# Reviewing a minibinder against a MerR family copper efflux regulator

The target was a bacterial copper efflux transcriptional regulator of the MerR family.

Target sequence: MNISEAAKRCGLGSKTIRYYESIGLVAPAKRSENGYRDYSDGDVEALRFLQRARATGFGIEECRQLLGLYDNQQRHSSHVKSLVLEKVEQVESQIAELEAMRDTLNGLASRCAGDEGPQCAILDELSTAEHEKPVAKKREDES

The starting binder was a 76-residue miniprotein that met it with two helices.

Starting sequence: SEEKERALEQIKEIQEEADAVIDLLEMLEQLLEEAKRRGASEELIRYYEERIEELERQMDEYEEELEELRRWLAQQ

Predicted structure:
Amino acid sequence: MNISEAAKRCGLGSKTIRYYESIGLVAPAKRSENGYRDYSDGDVEALRFLQRARATGFGIEECRQLLGLYDNQQRHSSHVKSLVLEKVEQVESQIAELEAMRDTLNGLASRCAGDEGPQCAILDELSTAEHEKPVAKKREDES
Amino acid sequence: SEEKERALEQIKEIQEEADAVIDLLEMLEQLLEEAKRRGASEELIRYYEERIEELERQMDEYEEELEELRRWLAQQ
């Protein structure tokens, strides 16, 4: 099948599929007589696996490990389980952060009347707070 | 050599940037699909389409840069 059909079946954009081929995450598609990419059902299955893994939050290098285990007939189920459990911990931490953010926003909203007056608790709180982007792994520039 | 190690480092940096752009493309494609489903204005749909096209062009540029660096490395 062509790349457009493969994209629809696997749930990835065509540019994304081409990128994954270019970095060696998946094998390059075979070429038809006309030079177009020709994807097999097996190719689409691997791409669907990648789509689900990426949507779950696995990074590109984690996906390389998962595909290596997925394609290996002598899979090590304990290794796969370990990777998945590590990802679950990361997701649980992200949920806790988002819950804290939700609670902060709800608190700000409850303190603001939402009228057209010159005083707004939301603006006051944000103007005195440190300007950090919500980036999990590095400090922002401070102003 | 230092040139070879610099090229490998550049490949890594470009791939990290490309990974981030791919994630943004996937998100924008989902937003576009949702906007179409809910009957959003043609102006909003066009805005998403234009952002997607810009990012697709950026991915083409990354692909060209990576190909050049890999070709250079293969000759070393």
């Amino acid at each position: 099948m062509n790349i457009s059909e493969a994209a629809k079946r696997c749930g990835l954009g065509s540019k994304t599929i081409r990128y994954y081929e270019s970095i060696g995450l998946v094998a390059p598609a075979k070429r038809s007589e006309n030079g177009y990419r020709d994807y097999s059902d097996g190719d689409v299955e691997a791409l669907r696996f990648l789509q689900r893994a990426r949507a779950t939050g696995f990074g590109i290098e984690e996906c390389r490990q998962l595909l290596g285990l997925y394609d290996n007939q002598q899979r090590h189920s304990s290794h796969v389980k370990s990777l998945v459990l590590e990802k679950v911990e990361q997701v649980e931490s992200q949920i806790a952060e988002l819950e804290a953010m939700r609670d902060t926003l709800n608190g700000l909203a409850s303190r603001c009347a939402g009228d057209e007056g010159p005083q707004c608790a939301i603006l006051d709180e944000l103007s005195t707070a440190e300007h950090e982007k919500p980036v999990a792994k590095k400090r922002e520039d401070e102003s | 050599s230092e040139e070879k190690e610099r090229a490998l480092e550049q490949i890594k940096e470009i791939q990290e940037e490309a990974d981030a752009v791919i994630d943004l493309l996937e998100m924008l494609e989902q937003l576009l699909e949702e906007a179409k489903r809910r009957g959003a204005s043609e102006e909003l749909i066009r805005y998403y389409e234009e952002r997607i096209e810009e990012l697709e062009r950026q991915m083409d540029e990354y692909e060209e840069e990576l190909e050049e660096l890999r070709r250079w490395l293969a000759q070393q």

The target's site was mostly helical, combining aromatic and aliphatic residues (Y19, Y20, I23, I60), polar ones (T16, S22) and basic ones (K15, R18, R54), with G11 and G13 in a loop. The binder's Q15, A18, D19, I22 and M59 surrounded target Y19, while its D23, D60 and E63 formed salt bridges with target R54, K15 and R18, respectively.

All structures and outcomes here are model predictions, and experiments might show otherwise. Each round changed the reference, meaning the best design so far, and every change refers to the binder.

## Round 1: A18K, D23K, E56I, M59Q

Grafting A18K, D23K, E56I and M59Q onto the reference greatly loosened its predicted grip. No reliable pose emerged. Binder A18 and M59 had rested against target Y19, D23 had paired with target R54, and E56 had touched target K15. Adding lysines and removing acids plausibly suited this basic site poorly.

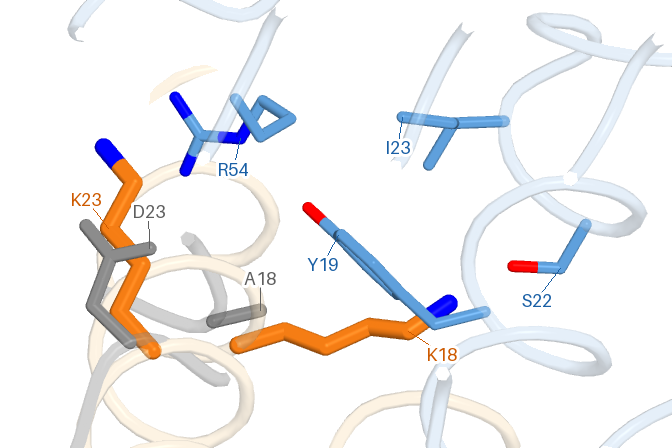
D23K and A18K overlaid on the earlier pose near target Y19 and R54, with old side chains gray, new ones orange and target residues blue. These views use one predicted model apiece and draw its polar contacts as dashes; the description keeps to bonds found in a majority of the models.

## Round 2: A18R, D19K, E26D, D60Y

Once A18R, D19K, E26D and D60Y were made, the modelled interaction was severely undermined. The binder could not be placed confidently. Its D19 had hydrogen-bonded to target Y19, E26 to target T16 and the G13 backbone, and D60 had paired with target K15. Added positive charge, a shorter acid and a lost salt bridge were all possible causes.

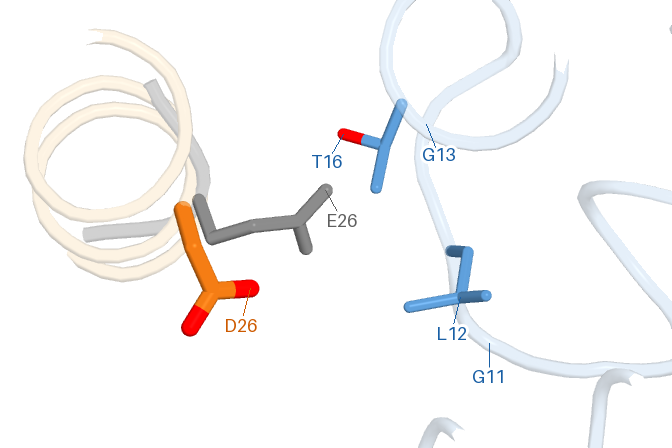
E26D overlaid on the earlier pose near target L12, G13 and T16.

## Round 3: A18L, D23F, E29D, E63W

Predicted affinity following A18L, D23F, E29D and E63W turned out far lower. The pose was uncertain. Bulky aromatics replaced the acids paired with target R54 and R18, and leucine may have crowded target Y19. Binder E29 had only grazed target G13.

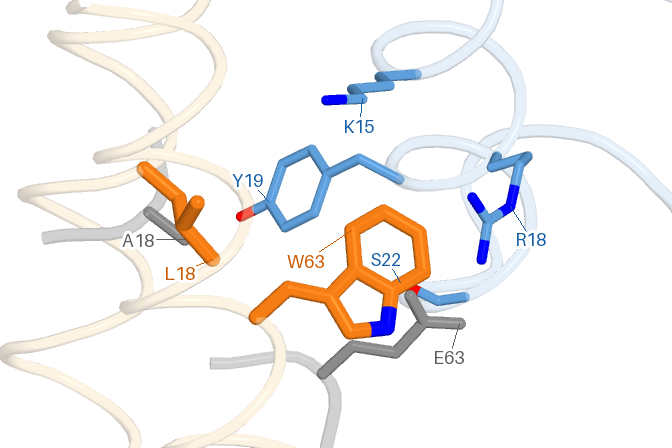
E63W and A18L near target R18, Y19 and S22.

## Round 4: D23S, E26R, M59V, E63R

When D23S, E26R, M59V and E63R were tested, the variant came out far behind the reference in predicted binding. No dependable pose remained. Arginines replaced the acids facing target T16 and R18, possibly bringing repulsion, and valine offered less reach toward target Y19. Individual effects could not be separated.

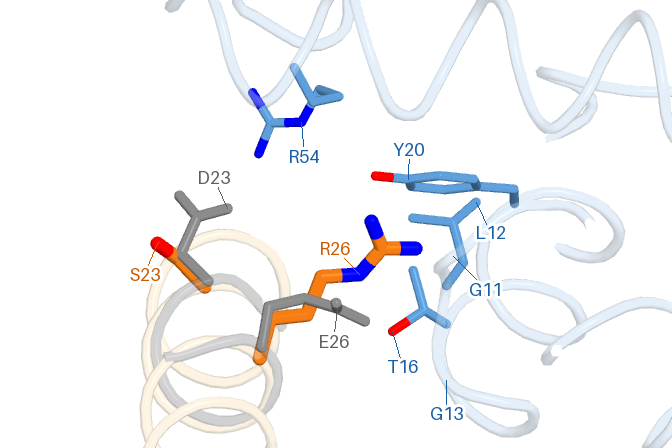
E26R and D23S overlaid on the earlier pose near target T16, Y20 and R54.

## Round 5: E56R

Introduced into the binder, E56R compromised the predicted affinity. The glutamate, on the second helix, had lain against target K15, and with arginine the binder had no convincing placement. Repulsion between like charges was the likely reason.

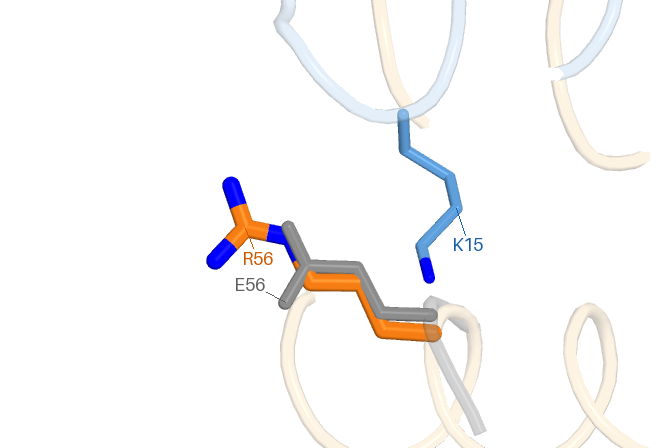
E56R overlaid on the earlier pose beside target K15.

## Round 6: Q15R, I22A, E26D, E56D

Grafting on Q15R, I22A, E26D and E56D sharply weakened the computed grip. The pose was unresolved. Binder Q15 had touched target I23, and I22 had covered target T16 and Y19, a surface alanine could hardly fill. Both acids kept their charge but lost reach, so smaller side chains may have contributed.

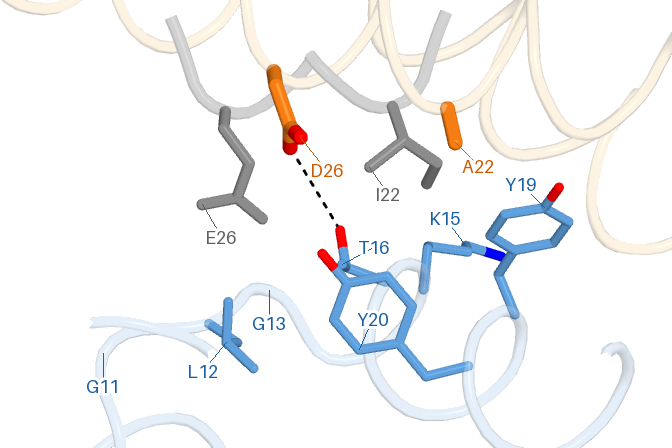
E26D and I22A near target G13, T16 and Y19.

## Round 7: D19N

Once D19N was made, the predicted interaction was strengthened, and this variant became the reference. Like aspartate, the asparagine hydrogen-bonded to target Y19 and touched target Y19 and I60. A neutral amide may have suited those largely nonpolar neighbours better.

The pose also shifted. Binder E26 gave up its hydrogen bonds to target G13 and T16, gaining one to target Y20 and a salt bridge with target R54, which may equally have explained the gain.

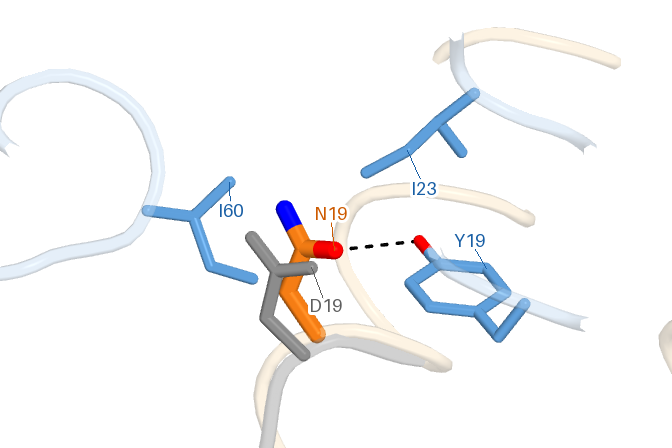
D19N near target Y19, I23 and I60.

## Round 8: L24E, L66I

Predicted affinity following L24E and L66I was higher, and both were carried forward. Neither position, one on each helix, touched the target consistently before or after, so the contacts did not explain the gain.

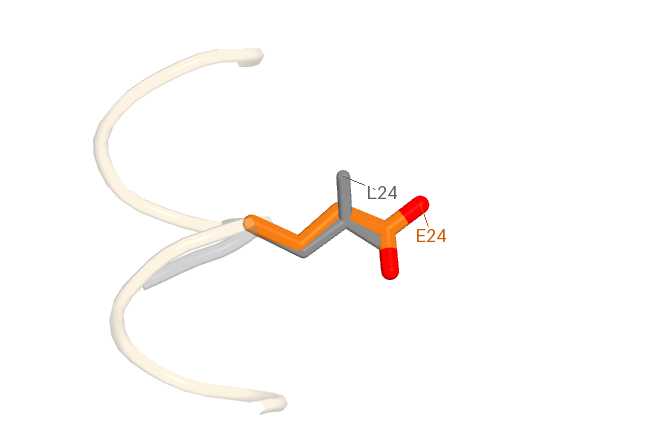
L24E, with no target residue close enough to draw.

## Round 9: A18S

When A18S was tested, it fell behind the reference in modelled binding. Serine lay against target Y19 just as alanine had. Its hydroxyl was probably less suited to the aromatic ring than a simple methyl group, and serine also tends to support helices less well.

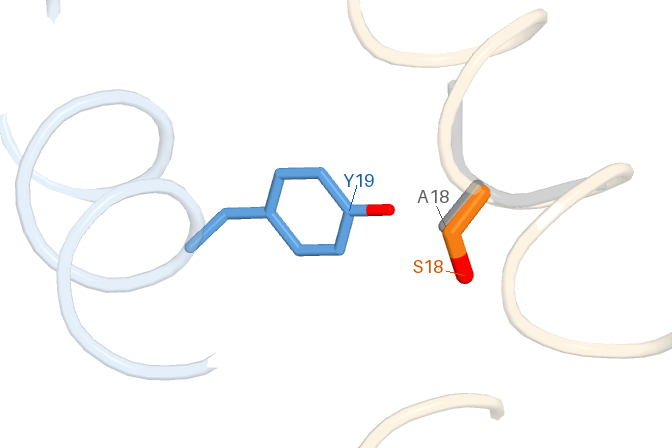
A18S beside target Y19.

## Round 10: A18L, N19E, D23N, D60Y

Introduced together, A18L, N19E, D23N and D60Y badly compromised predicted affinity. No trustworthy pose was found. The set put more bulk beside target Y19, returned an acid to the vicinity of target I60 and removed salt bridges to target R54 and K15. Any of these could have mattered.

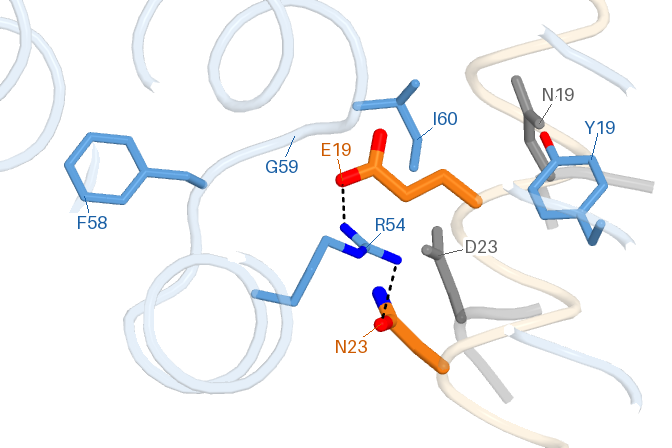
N19E and D23N near target Y19, R54 and I60.

## Round 11: D23E, L25I, E26S, E56F

Grafting on D23E, L25I, E26S and E56F loosened the expected grip considerably. The binder's position became uncertain. D23E preserved the charge facing target R54, and binder L25 had only brushed target T16. More suspect were serine, too short to replace binder E26's links to target Y20 and R54, and the removal of the acid beside target K15.

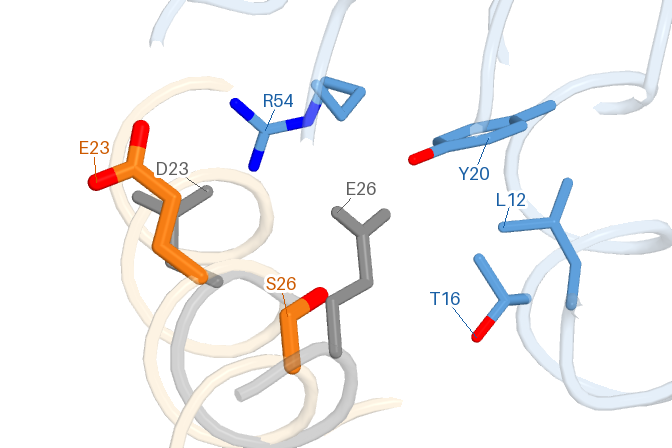
E26S and D23E near target T16, Y20 and R54.

## Round 12: E63P

Once E63P was made, the computed interaction was heavily undermined. There was no reliable pose. Proline removed the salt bridge to target R18, but it also lacks the backbone NH that a helix needs, so distortion of the binder's second helix may have been the larger problem.

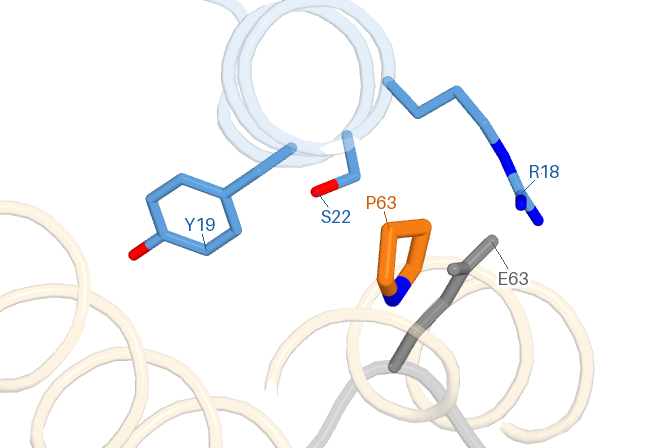
E63P near target R18, Y19 and S22.

## Round 13: D23K

Predicted affinity following D23K turned out lower. The salt bridge with target R54 gave way to a glancing contact, and binder E26 lost its packing against target T16. The arginine apparently disfavored a positive neighbour.

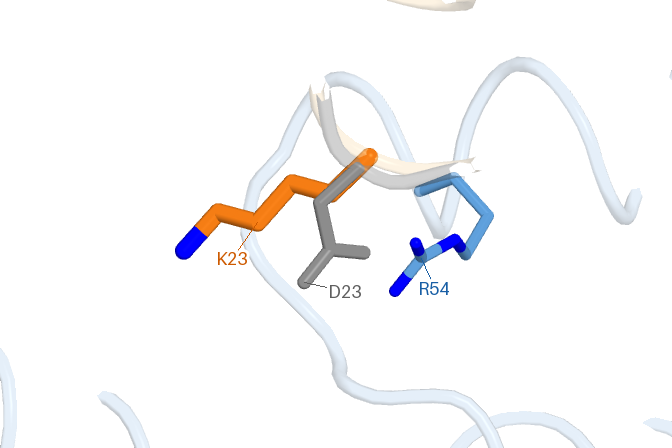
D23K beside target R54.

## Round 14: Q15I, D23S, M59I, E63M

When Q15I, D23S, M59I and E63M were tested, the variant came out ahead in predicted binding and became the reference. Binder I15 kept its contact with target I23 and its backbone hydrogen bond to target Y19. Binder S23 hydrogen-bonded to target R54, I59 touched target K15 as well as Y19, and M63 lay against target Y19 and S22.

The salt bridges from binder positions 23 and 63 were gone, as were lesser contacts from binder I22, E26 and E29. Wider nonpolar coverage around target Y19 may have outweighed these losses, though no single change could be credited.

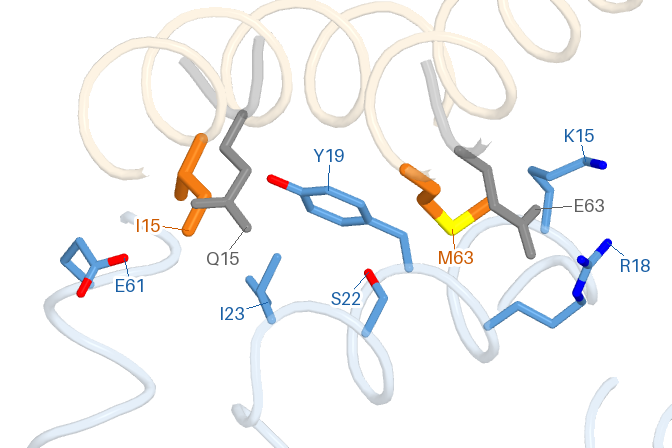
Q15I and E63M near target R18, Y19, S22 and I23.

## Round 15: A20P, E29D, A40D, R70Q

Introduced into the binder, A20P, E29D, A40D and R70Q improved the predicted affinity, and all were kept. Binder position 20, in the first helix, and position 40, in the loop, made no lasting target contact. Binder D29 still skimmed target G13 and T16, and Q70 preserved the hydrogen bond to the target S22 backbone with less positive charge.

Binder L25 gained packing against target K15, while I15 and N19 lost their hydrogen bonds to target Y19, and N19 left target I60. These contacts gave no clear explanation for the gain.

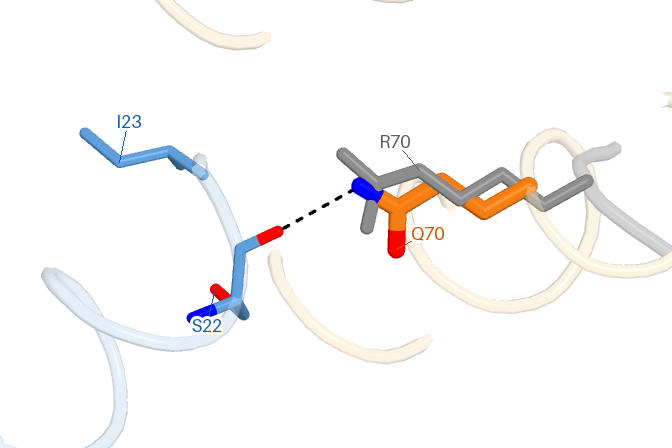
R70Q near target S22 and I23.

## Round 16: E56M, D60A, E67S, Q70W

Grafting on E56M, D60A, E67S and Q70W greatly loosened the predicted grip. The binder adopted a different pose. Its M56 and A60 left target K15 for the area around target H76, S67 made no stable contact, and W70 settled among target F49, R52, A53, T56 and L66. Losing the acids beside target K15 while adding a large aromatic may have encouraged the move.

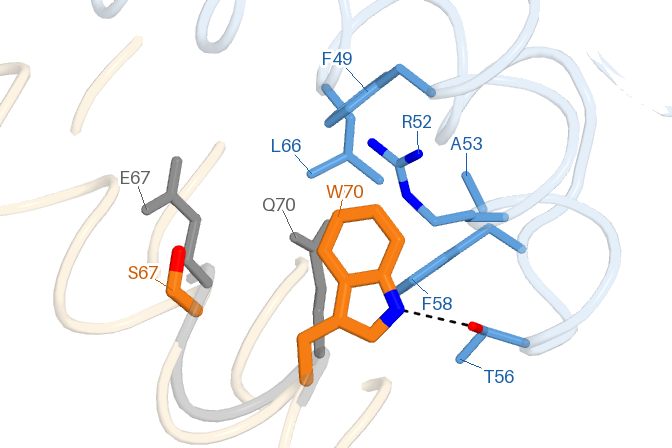
Q70W and E67S, with the old binder overlaid on the new pose, near target F49, R52, T56 and L66.

## Round 17: I15V, A18I

Once I15V and A18I were made, the modelled interaction was much weaker. Binder V15 only grazed target I23, while I18 still touched target Y19. Binder N19 and I22 regained contacts, but I59 lost target K15 and Y19, and L25 lost target K15. The bulkier residue 18 may have pushed the binder off these contacts, although the shorter residue 15 could also have been responsible.

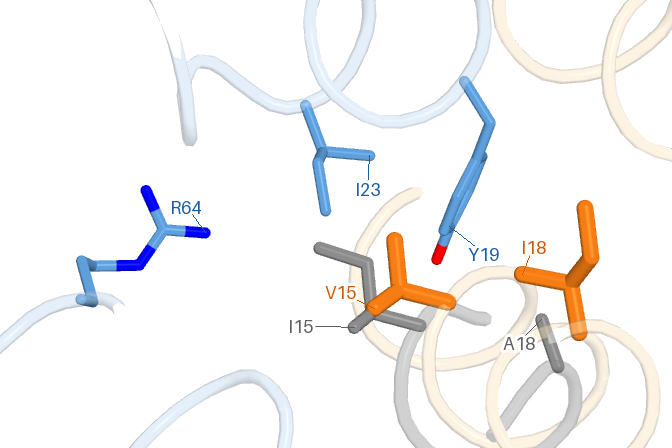
I15V and A18I near target Y19, I23 and R64.

## The final design

The best design came from round 15 and carried Q15I, D19N, A20P, D23S, L24E, E29D, A40D, M59I, E63M, L66I and R70Q. It was predicted to bind far better than the start, with a confidently modelled interface.

Final sequence: SEEKERALEQIKEIIEEANPVISELEMLDQLLEEAKRRGDSEELIRYYEERIEELERQIDEYMEEIEELQRWLAQQ

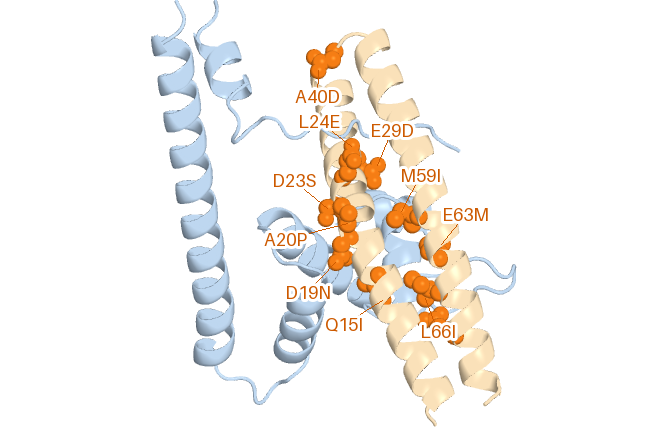
The final complex, with the target pale blue, the binder pale orange and side chains differing from the start as orange spheres.

## What this target wants

The predictions favored nonpolar coverage of target Y19 by binder A18, I22, I59 and M63, with I15 against target I23. Alanine was preferred at binder position 18: serine alone did worse, and larger residues appeared only in unsuccessful combinations. Neutral asparagine beat aspartate at binder position 19, although its direct contacts did not persist.

Around this patch, they favored acids or neutral hydrogen-bonding partners. Binder E26 reached target Y20 and R54, assisted at R54 by S23, while E56, D60 and L25 met target K15. Every variant replacing binder E26, E56 or D60 fared worse, though only position 56 was tested alone. At the edges, binder Q30 and Q70 hydrogen-bonded to the backbones of target G11 and S22.

The predictions argued against positive charge facing target K15 or R54, and against proline at binder position 63. Still, not every salt bridge was needed: binder positions 23 and 63 gave theirs up within a combination that improved predicted binding.